# Side-chain replacements in a nanobody against the AbiEi antitoxin

The surface covered by this nanobody (VHH) consisted of three loop segments and the neighboring parts of helices and strands, mixing nonpolar and charged side chains. It belonged to AbiEi, a bacterial transcriptional regulator and the antitoxin of a type IV toxin-antitoxin system. All structures and binding effects described here were computed, not measured.

Target sequence: MSHLAENIMSVAQALPEGGMLSPKEFLHLGSRAEINKTLSRLAQEGKLLRVSHGAYVRPHQGRFGVRPPSTESVLQGIEASCGETVVAHGAAEANALGLTTQVPIQEVFLTSGASRTLHFGSRCVALKHGSRWQLLLGKRPAGQVIRALAWLGPEAASAALKELHSRLPEAEWEAVCGARAALPSWMAKVVSEAMAHD

Starting binder: EVQLVESGGGLVQPGGSLRLSCAASGFTFSNYYMSWVRQAPGKGLEWIGEINPGGKTDYNPSLKSLVTISRDNSKNTLYLQMNSLRAEDTATYYCTAEPSGYLLLQGAKDYWGQGTTVTVSS

Predicted complex (target, then binder):
Amino acid sequence: MSHLAENIMSVAQALPEGGMLSPKEFLHLGSRAEINKTLSRLAQEGKLLRVSHGAYVRPHQGRFGVRPPSTESVLQGIEASCGETVVAHGAAEANALGLTTQVPIQEVFLTSGASRTLHFGSRCVALKHGSRWQLLLGKRPAGQVIRALAWLGPEAASAALKELHSRLPEAEWEAVCGARAALPSWMAKVVSEAMAHD
Amino acid sequence: EVQLVESGGGLVQPGGSLRLSCAASGFTFSNYYMSWVRQAPGKGLEWIGEINPGGKTDYNPSLKSLVTISRDNSKNTLYLQMNSLRAEDTATYYCTAEPSGYLLLQGAKDYWGQGTTVTVSS
């Protein structure tokens, strides 16, 4: 194993499950071309997994033996290494909240970063760039509601909020209300109307 | 209540074939990555493979030629087909489920079945 490859694998082994490697992390050790070739060779050898253009993870060595990392670990690795916020897509949020029977076919998440598709093991995970207001409340239930409403649209949102109101903790409901200034006008109106009938 | 119930285990002769099933309830099966894991007597856990909601598989390279994983989302059932069985395939076989979608980001749990025992013996 070359000196460059040894350094790459040493960094990879120190990462938690799902931790990301990119060529930029190794520019002090060689040219971008040399680093790209080495990462690609390590992936061909099965020592790394290429999850998207310019992004690699290592296979997880755990209690079950060697396997691809979990989706959760990869998404946590993206948040940690890239400083991105990652949340569920509104369709998945609406399904999880019981607001639709439609089951998402593809795993889709919203990110504060660039849109891209990740591949690892049997998994294909889409990251789509999300608007600031879709990400504002993060993973908390209030954020789930906002993203679900955005997916449902103006015509369905009023009924959905009526259904959700009794099922959510008051603190989360207050967070939805407090976020109104950041929401699209139609959504802010729907939220205000729901709170007025409480 | 979430349940994963494996079935189809038992005694089989070397060279034989066996199909295991895992019946799932209490969660949205079509939103989960499903996997098979086995544990031979006195040994650690060994991952066999996984199958995504759409049916794409990934296998332990050492077992790839011997096993086929499939799922029927309309029946909430995961399957493991094993062929050309040998004595070293004697193990307890477990079905596992890992959440996908928003359930993953909200801390949804992995689920495990109780296992079904396969014995390969003359």
């Amino acid at each position: 194993m070359s000196h460059l490859a040894e350094n790459i694998m040493s960094v990879a082994q120190a990462l938690p499950e799902g931790g990301m490697l990119s060529p930029k992390e190794f520019l002090h050790l060689g040219s971008r071309a040399e680093i790209n070739k080495t990462l690609s060779r390590l992936a061909q050898e099965g020592k790394l997994l290429r999850v998207s253009h310019g992004a690699y993870v290592r296979p997880h060595q755990g209690r079950f033996g060697v396997r691809p990392p979990s989706t959760e670990s990869v998404l946590q690795g993206i948040e940690a290494s890239c400083g991105e916020t990652v949340v569920a897509h509104g369709a998945a949020e609406a399904n999880a909240l019981g607001l639709t029977t439609q089951v998402p076919i593809q795993e889709v998440f919203l990110t504060s970063g660039a849109s891209r598709t990740l591949h690892f093991g049997s998994r294909c995970v889409a990251l789509k760039h999300g608007s600031r207001w879709q990400l504002l409340l993060g993973k908390r239930p209030a954020g789930q509601v906002i993203r679900a409403l955005a997916w449902l649209g103006p015509e369905a949102a009023s009924a959905a909020l009526k259904e959700l109101h009794s099922r959510l903790p008051e603190a989360e409901w207050e967070a939805v209300c407090g976020a109104r200034a950041a929401l699209p006008s139609w959504m802010a109106k729907v939220v205000s109307e729901a709170m007025a009938h409480d | 209540e979430v349940q994963l119930v494996e079935s189809g285990g038992g005694l089989v002769q070397p060279g034989g074939s066996l199909r295991l099933s895992c019946a799932a309830s209490g969660f949205t099966f079509s939103n989960y990555y499903m996997s098979w894991v086995r544990q031979a007597p006195g040994k650690g856990l060994e991952w066999i493979g996984e199958i995504n909601p759409g049916g794409k598989t990934d296998y332990n390279p050492s077992l790839k030629s011997l096993v086929t994983i499939s799922r029927d989302n309309s029946k909430n059932t995961l399957y493991l087909q094993m062929n050309s069985l040998r004595a070293e395939d004697t193990a307890t076989y477990y079905c596992t489920a890992e959440p996908s979608g928003y359930l993953l980001l909200q801390g949804a749990k992995d689920y495990w079945g109780q296992g079904t025992t396969v014995t390969v013996s003359s």

Residues are numbered sequentially along each chain, without an antibody numbering scheme. Each step was made on the best design so far, called the baseline, and compared with it.

Step 1. K56T shortened a lysine in the binder's CDR2 that had rested against target S122. The modelled result read as a probable loss in affinity, and lysine stayed. The variant could not be placed reliably on the target, so lost reach toward S122 was only a possible cause.

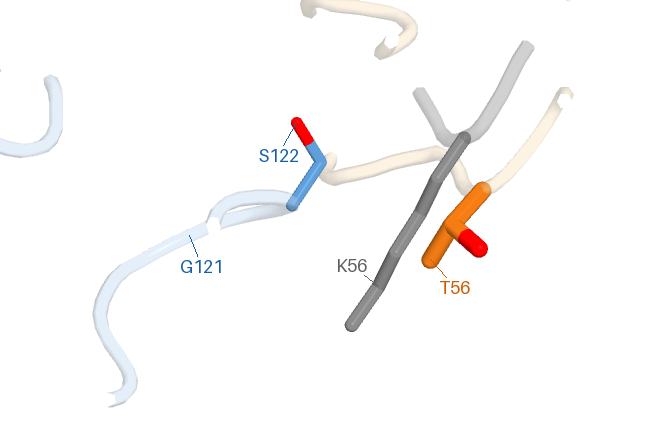
K56T beside target G121 and S122, with the old side chain gray, the new one orange and target residues blue. The close-ups each come from a single predicted structure, whose polar contacts are dashed; the text follows the consensus of the predictions, so the two can differ.

Step 2. Y33R replaced a CDR1 tyrosine that had hydrogen-bonded to target E107 and lain against both E107 and R123. Predicted affinity went down, and the baseline stood. No dependable pose emerged, but a positive charge suited to E107 may have been unwelcome beside R123.

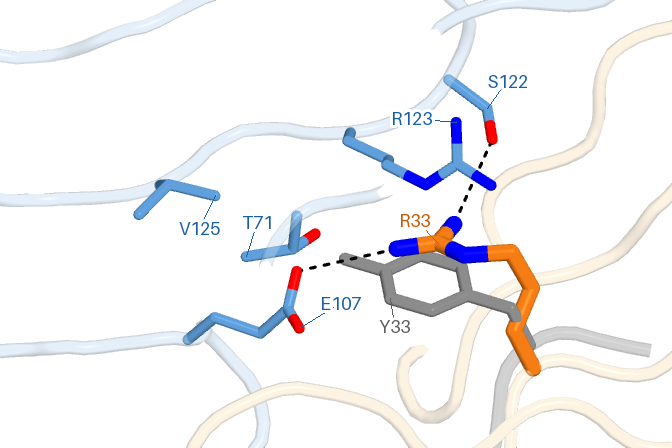
Y33R with target E107, R123 and their neighbors.

Step 3. Y33W exchanged the same tyrosine, between target E107 and R123, for a larger aromatic residue. Were this replacement made, binding would be expected to suffer, so it was set aside. The structure was uncertain, although tryptophan's bulk and lack of a hydroxyl were plausible liabilities.

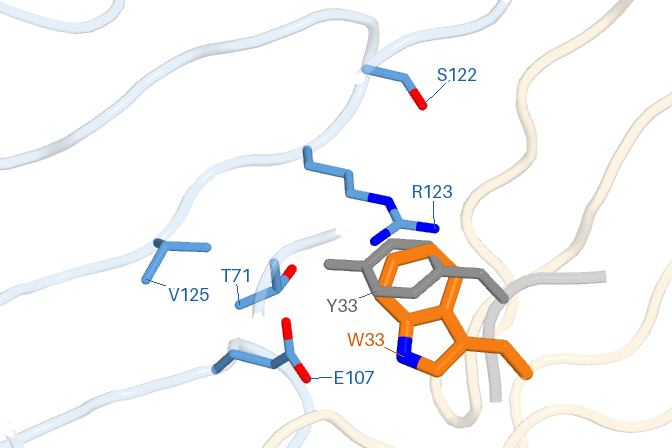
Y33W near target T71, E107 and R123.

Step 4. S100L put leucine in place of a CDR3 serine that had touched target E107. All told, the variant was predicted to bind far more strongly, and it became the baseline. Leucine kept the E107 contact and reached target I105, while binder E98, Y102 and L104 lost contact with target S70, A96 and T71, respectively. Burial of nonpolar surface against I105 probably outweighed those losses.

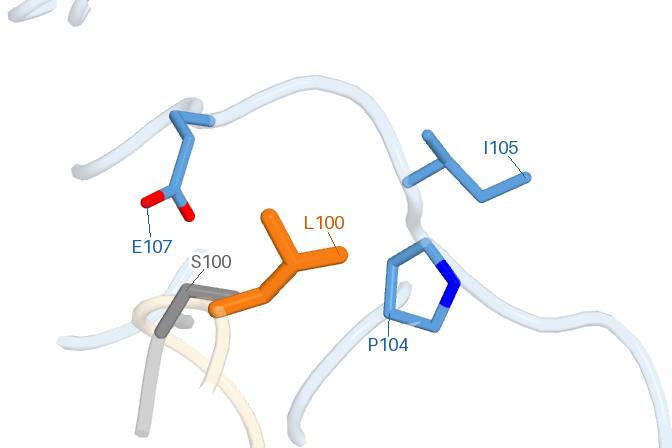
S100L with target P104, I105 and E107.

Step 5. T57N altered a CDR2 threonine that had only grazed target S122. The variant's computed affinity roughly matched the baseline's, and threonine was retained. Asparagine made equally marginal contact, suggesting that neither side chain contributed much.

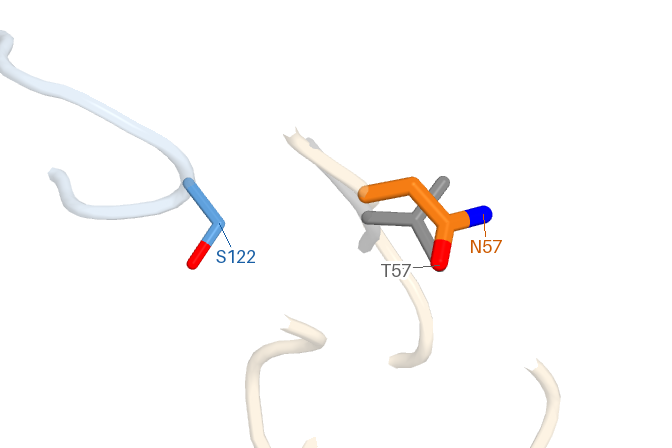
T57N beside target S122.

Step 6. N31L replaced a CDR1 asparagine that had scarcely reached target V103. With this replacement the binder was expected to bind better, and it was carried forward. Leucine settled against V103, binder N52 gained packing with target S122, and binder Y102 formed a hydrogen bond to the backbone of target P104. Pairing two aliphatic side chains probably helped, perhaps along with these adjustments.

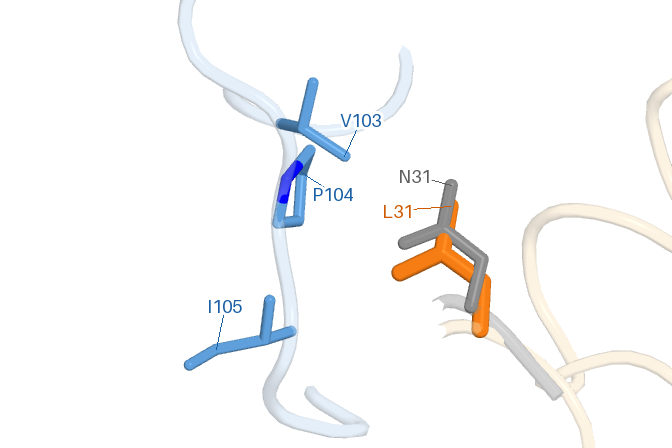
N31L with target V103, P104 and I105.

Step 7. Y102L changed the CDR3 tyrosine that had contacted target A92 and P104 and hydrogen-bonded to the P104 backbone. The prediction read as a large loss in affinity, and tyrosine stayed. Leucine kept only the packing against P104, implying that the ring's reach, the hydrogen bond or both mattered.

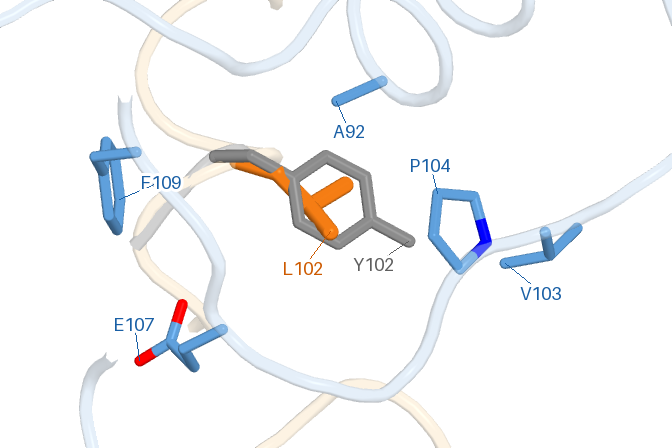
Y102L among target A92, P104 and nearby residues.

Step 8. Y33D introduced an acid at the CDR1 tyrosine that had bridged target E107 and R123. Computed affinity went sharply down, leaving the baseline unchanged. Without a trustworthy pose, loss of the ring and repulsion from E107 remained chemical conjectures.

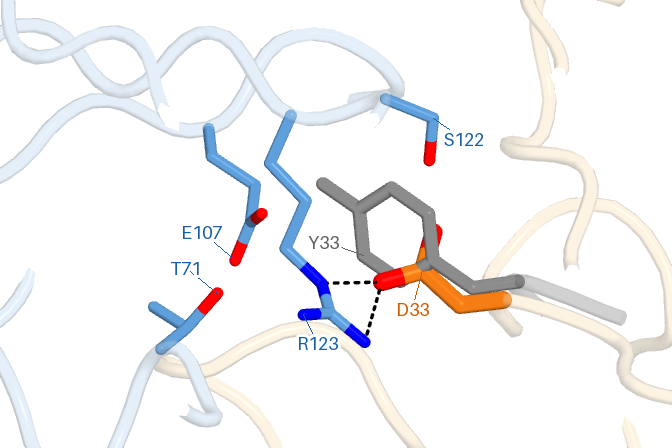
Y33D with target T71, E107, S122 and R123.

Step 9. L100K placed lysine where the CDR3 leucine had lain against target I105 and E107. If it were adopted, the model indicated, binding would be compromised, so leucine remained. Lysine touched E107 and hydrogen-bonded to the I105 backbone but no longer packed against I105, and binder Y33 lost its packing with E107. The polar bond apparently failed to repay those losses.

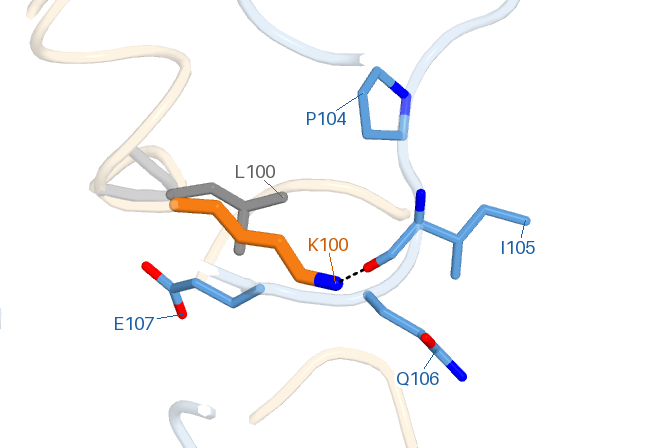
L100K with target P104, I105, Q106 and E107.

Step 10. L31W enlarged the CDR1 leucine that had rested on target V103. On balance, the variant bound more weakly in the model and was dropped. Tryptophan still met V103, but packing was lost between binder Y33 and target E107 and between binder K56 and target S122. The large ring may have shifted the binder's seating.

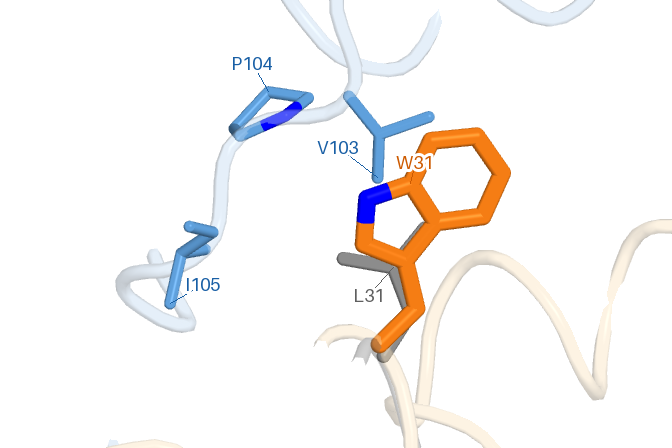
L31W near target V103, P104 and I105.

Step 11. L31V shortened that same leucine beside target V103. This variant's predicted affinity was about level with the baseline, which kept leucine. Valine preserved the V103 contact, suggesting that a modest aliphatic group was sufficient.

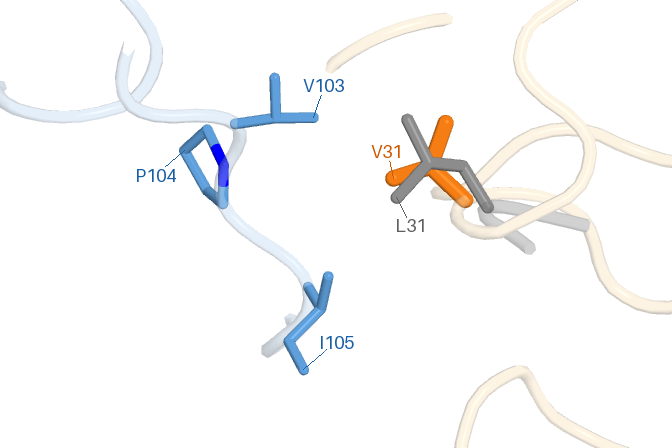
L31V alongside target V103, P104 and I105.

Step 12. N52D converted an amide to a carboxylate in CDR2, where asparagine had pressed against target S122 and hydrogen-bonded to its backbone. With this replacement the binder was expected to bind worse, and asparagine was kept. Aspartate hardly touched S122, and the bond disappeared, plausibly because a carboxylate cannot donate a hydrogen bond as an amide can.

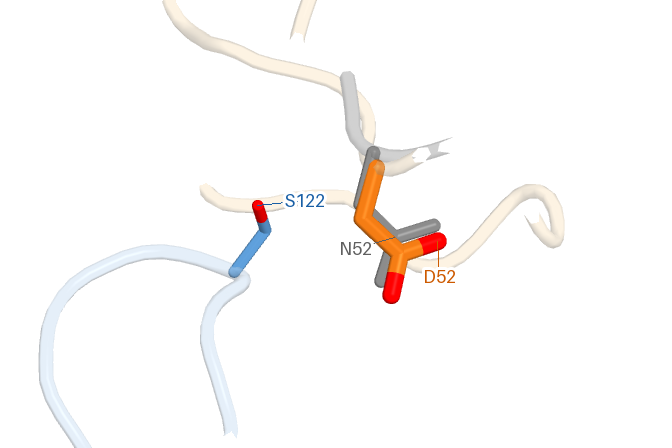
N52D beside target S122.

Step 13. L100N substituted a small polar residue for the CDR3 leucine contacting target I105 and E107. The computed verdict was a large loss in affinity, and the baseline held. Asparagine retained only the E107 contact. Binder Y102 traded its hydrogen bond to the target backbone at P104 for bonds at Q106 and V108, and came against E107. Those additions seemingly could not replace nonpolar packing with I105.

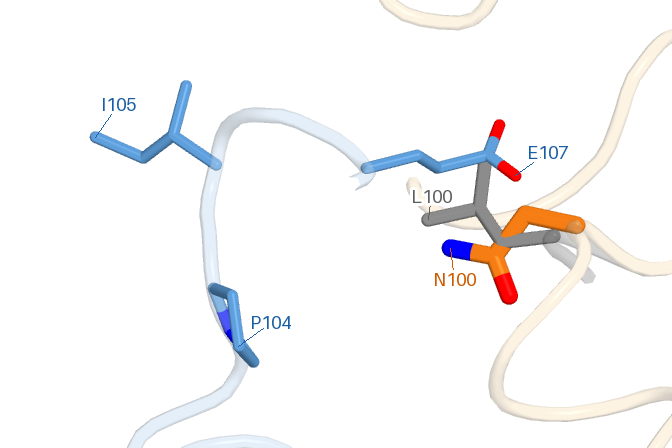
L100N with target P104, I105 and E107.

Step 14. Y33S kept a hydroxyl but removed the CDR1 ring that had lain against target E107 and R123. Predicted affinity went far down, and tyrosine remained. Serine merely brushed R123 and made no bond to E107, so the hydroxyl probably needed the ring to carry it into position.

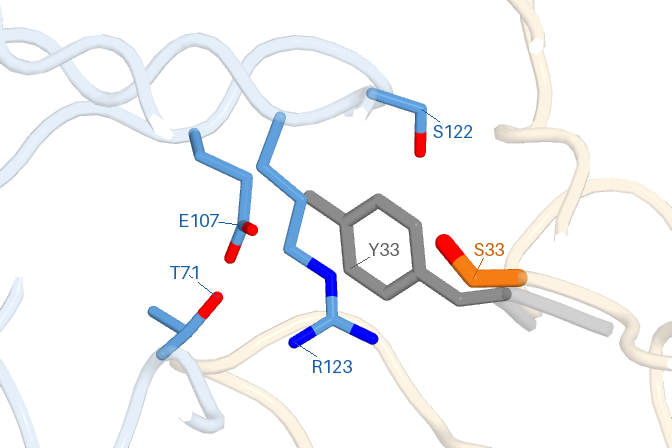
Y33S near target T71, E107, S122 and R123.

Step 15. G101L added a side chain to a CDR3 glycine whose backbone had hydrogen-bonded to target E107. Were it made, binding would be expected to improve, and the variant became the baseline. Leucine preserved that bond and nestled against target T71, E72 and F109. Binder L31 also reached target I105, and binder Q106 hydrogen-bonded to target N95, although binder E50 lost its packing with target S122 and its bond to that residue's backbone. Filling unused space near F109 was the likely benefit.

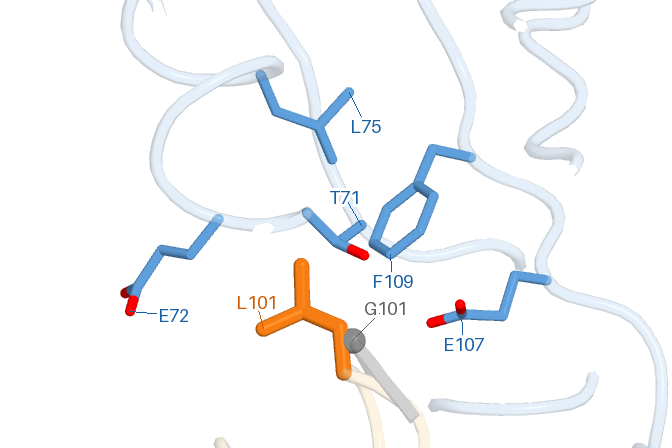
G101L among target T71, E72, L75, E107 and F109.

Step 16. L100R brought arginine to the CDR3 site where leucine had covered target I105 and E107. Overall, the variant was predicted to bind more weakly and was not retained. Arginine touched E107 and hydrogen-bonded to the target backbone at P104, I105 and Q106. However, neither it nor binder L31 packed against I105, and binder L45 lost contact with target R63. As with lysine, added hydrogen bonds appeared a poor exchange for nonpolar contact.

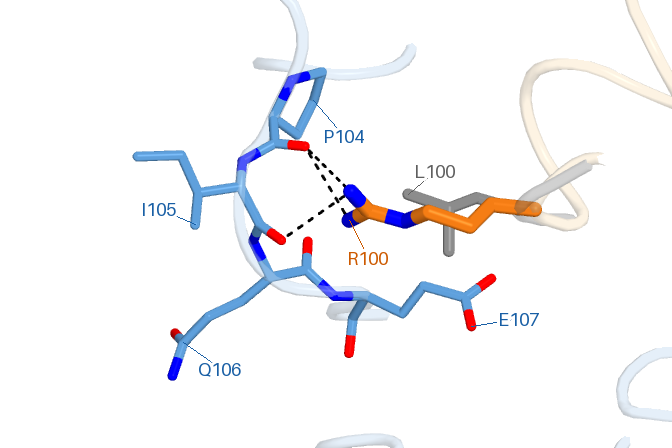
L100R with target P104, I105, Q106 and E107.

Step 17. D58R reversed the charge of a CDR2 aspartate that had sat against target G121 and S122. The variant's modelled affinity decreased greatly relative to the baseline, and aspartate stayed. Arginine touched the same residues, binder E50 recovered its lost contacts with target S122, and binder Q106 lost its bond to target N95. These changes did not readily explain so large an effect, though repulsion from target R123 was one possibility.

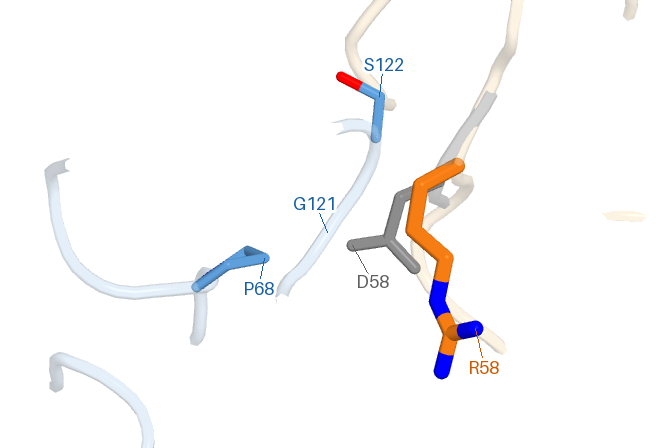
D58R with target P68, G121 and S122.

The best design overall was N31L+S100L+G101L, predicted to bind far better than the start.

Final binder: EVQLVESGGGLVQPGGSLRLSCAASGFTFSLYYMSWVRQAPGKGLEWIGEINPGGKTDYNPSLKSLVTISRDNSKNTLYLQMNSLRAEDTATYYCTAEPLLYLLLQGAKDYWGQGTTVTVSS

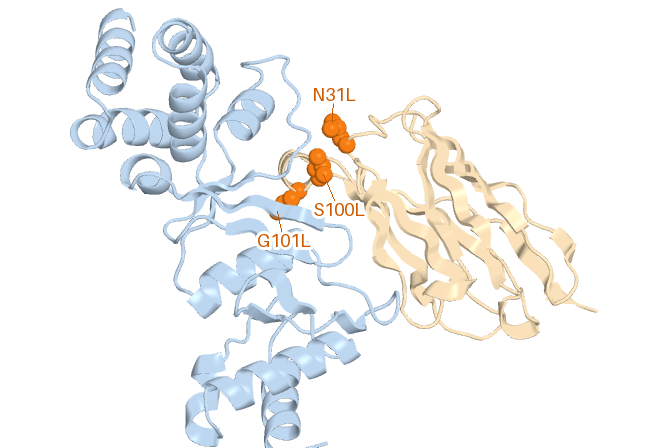
The whole final complex, with the target pale blue, the binder pale orange and the side chains of N31L+S100L+G101L as orange spheres.

The predictions favored aliphatic side chains against the target's nonpolar surface: leucine at binder position 100 against I105, leucine at 101 against T71, E72 and F109, and leucine or valine at 31 against V103. They also favored tyrosine at binder positions 33 and 102, where packing came together with a hydrogen bond. Around target S122, binder N52, K56 and D58 each outperformed the one alternative tried, while position 57 accepted threonine or asparagine. The modelled interface further included salt bridges from binder E50 and E98 to target R123, and contacts from framework L45, W47 and W112 to the target loop around F64, none of them tested by replacement.

The choices to avoid, by these predictions, were polar or charged residues at binder position 100, even when they added hydrogen bonds, along with a bulky ring at 31, loss of either tyrosine, an acid at 52, shortening to threonine at 56 and arginine at 58.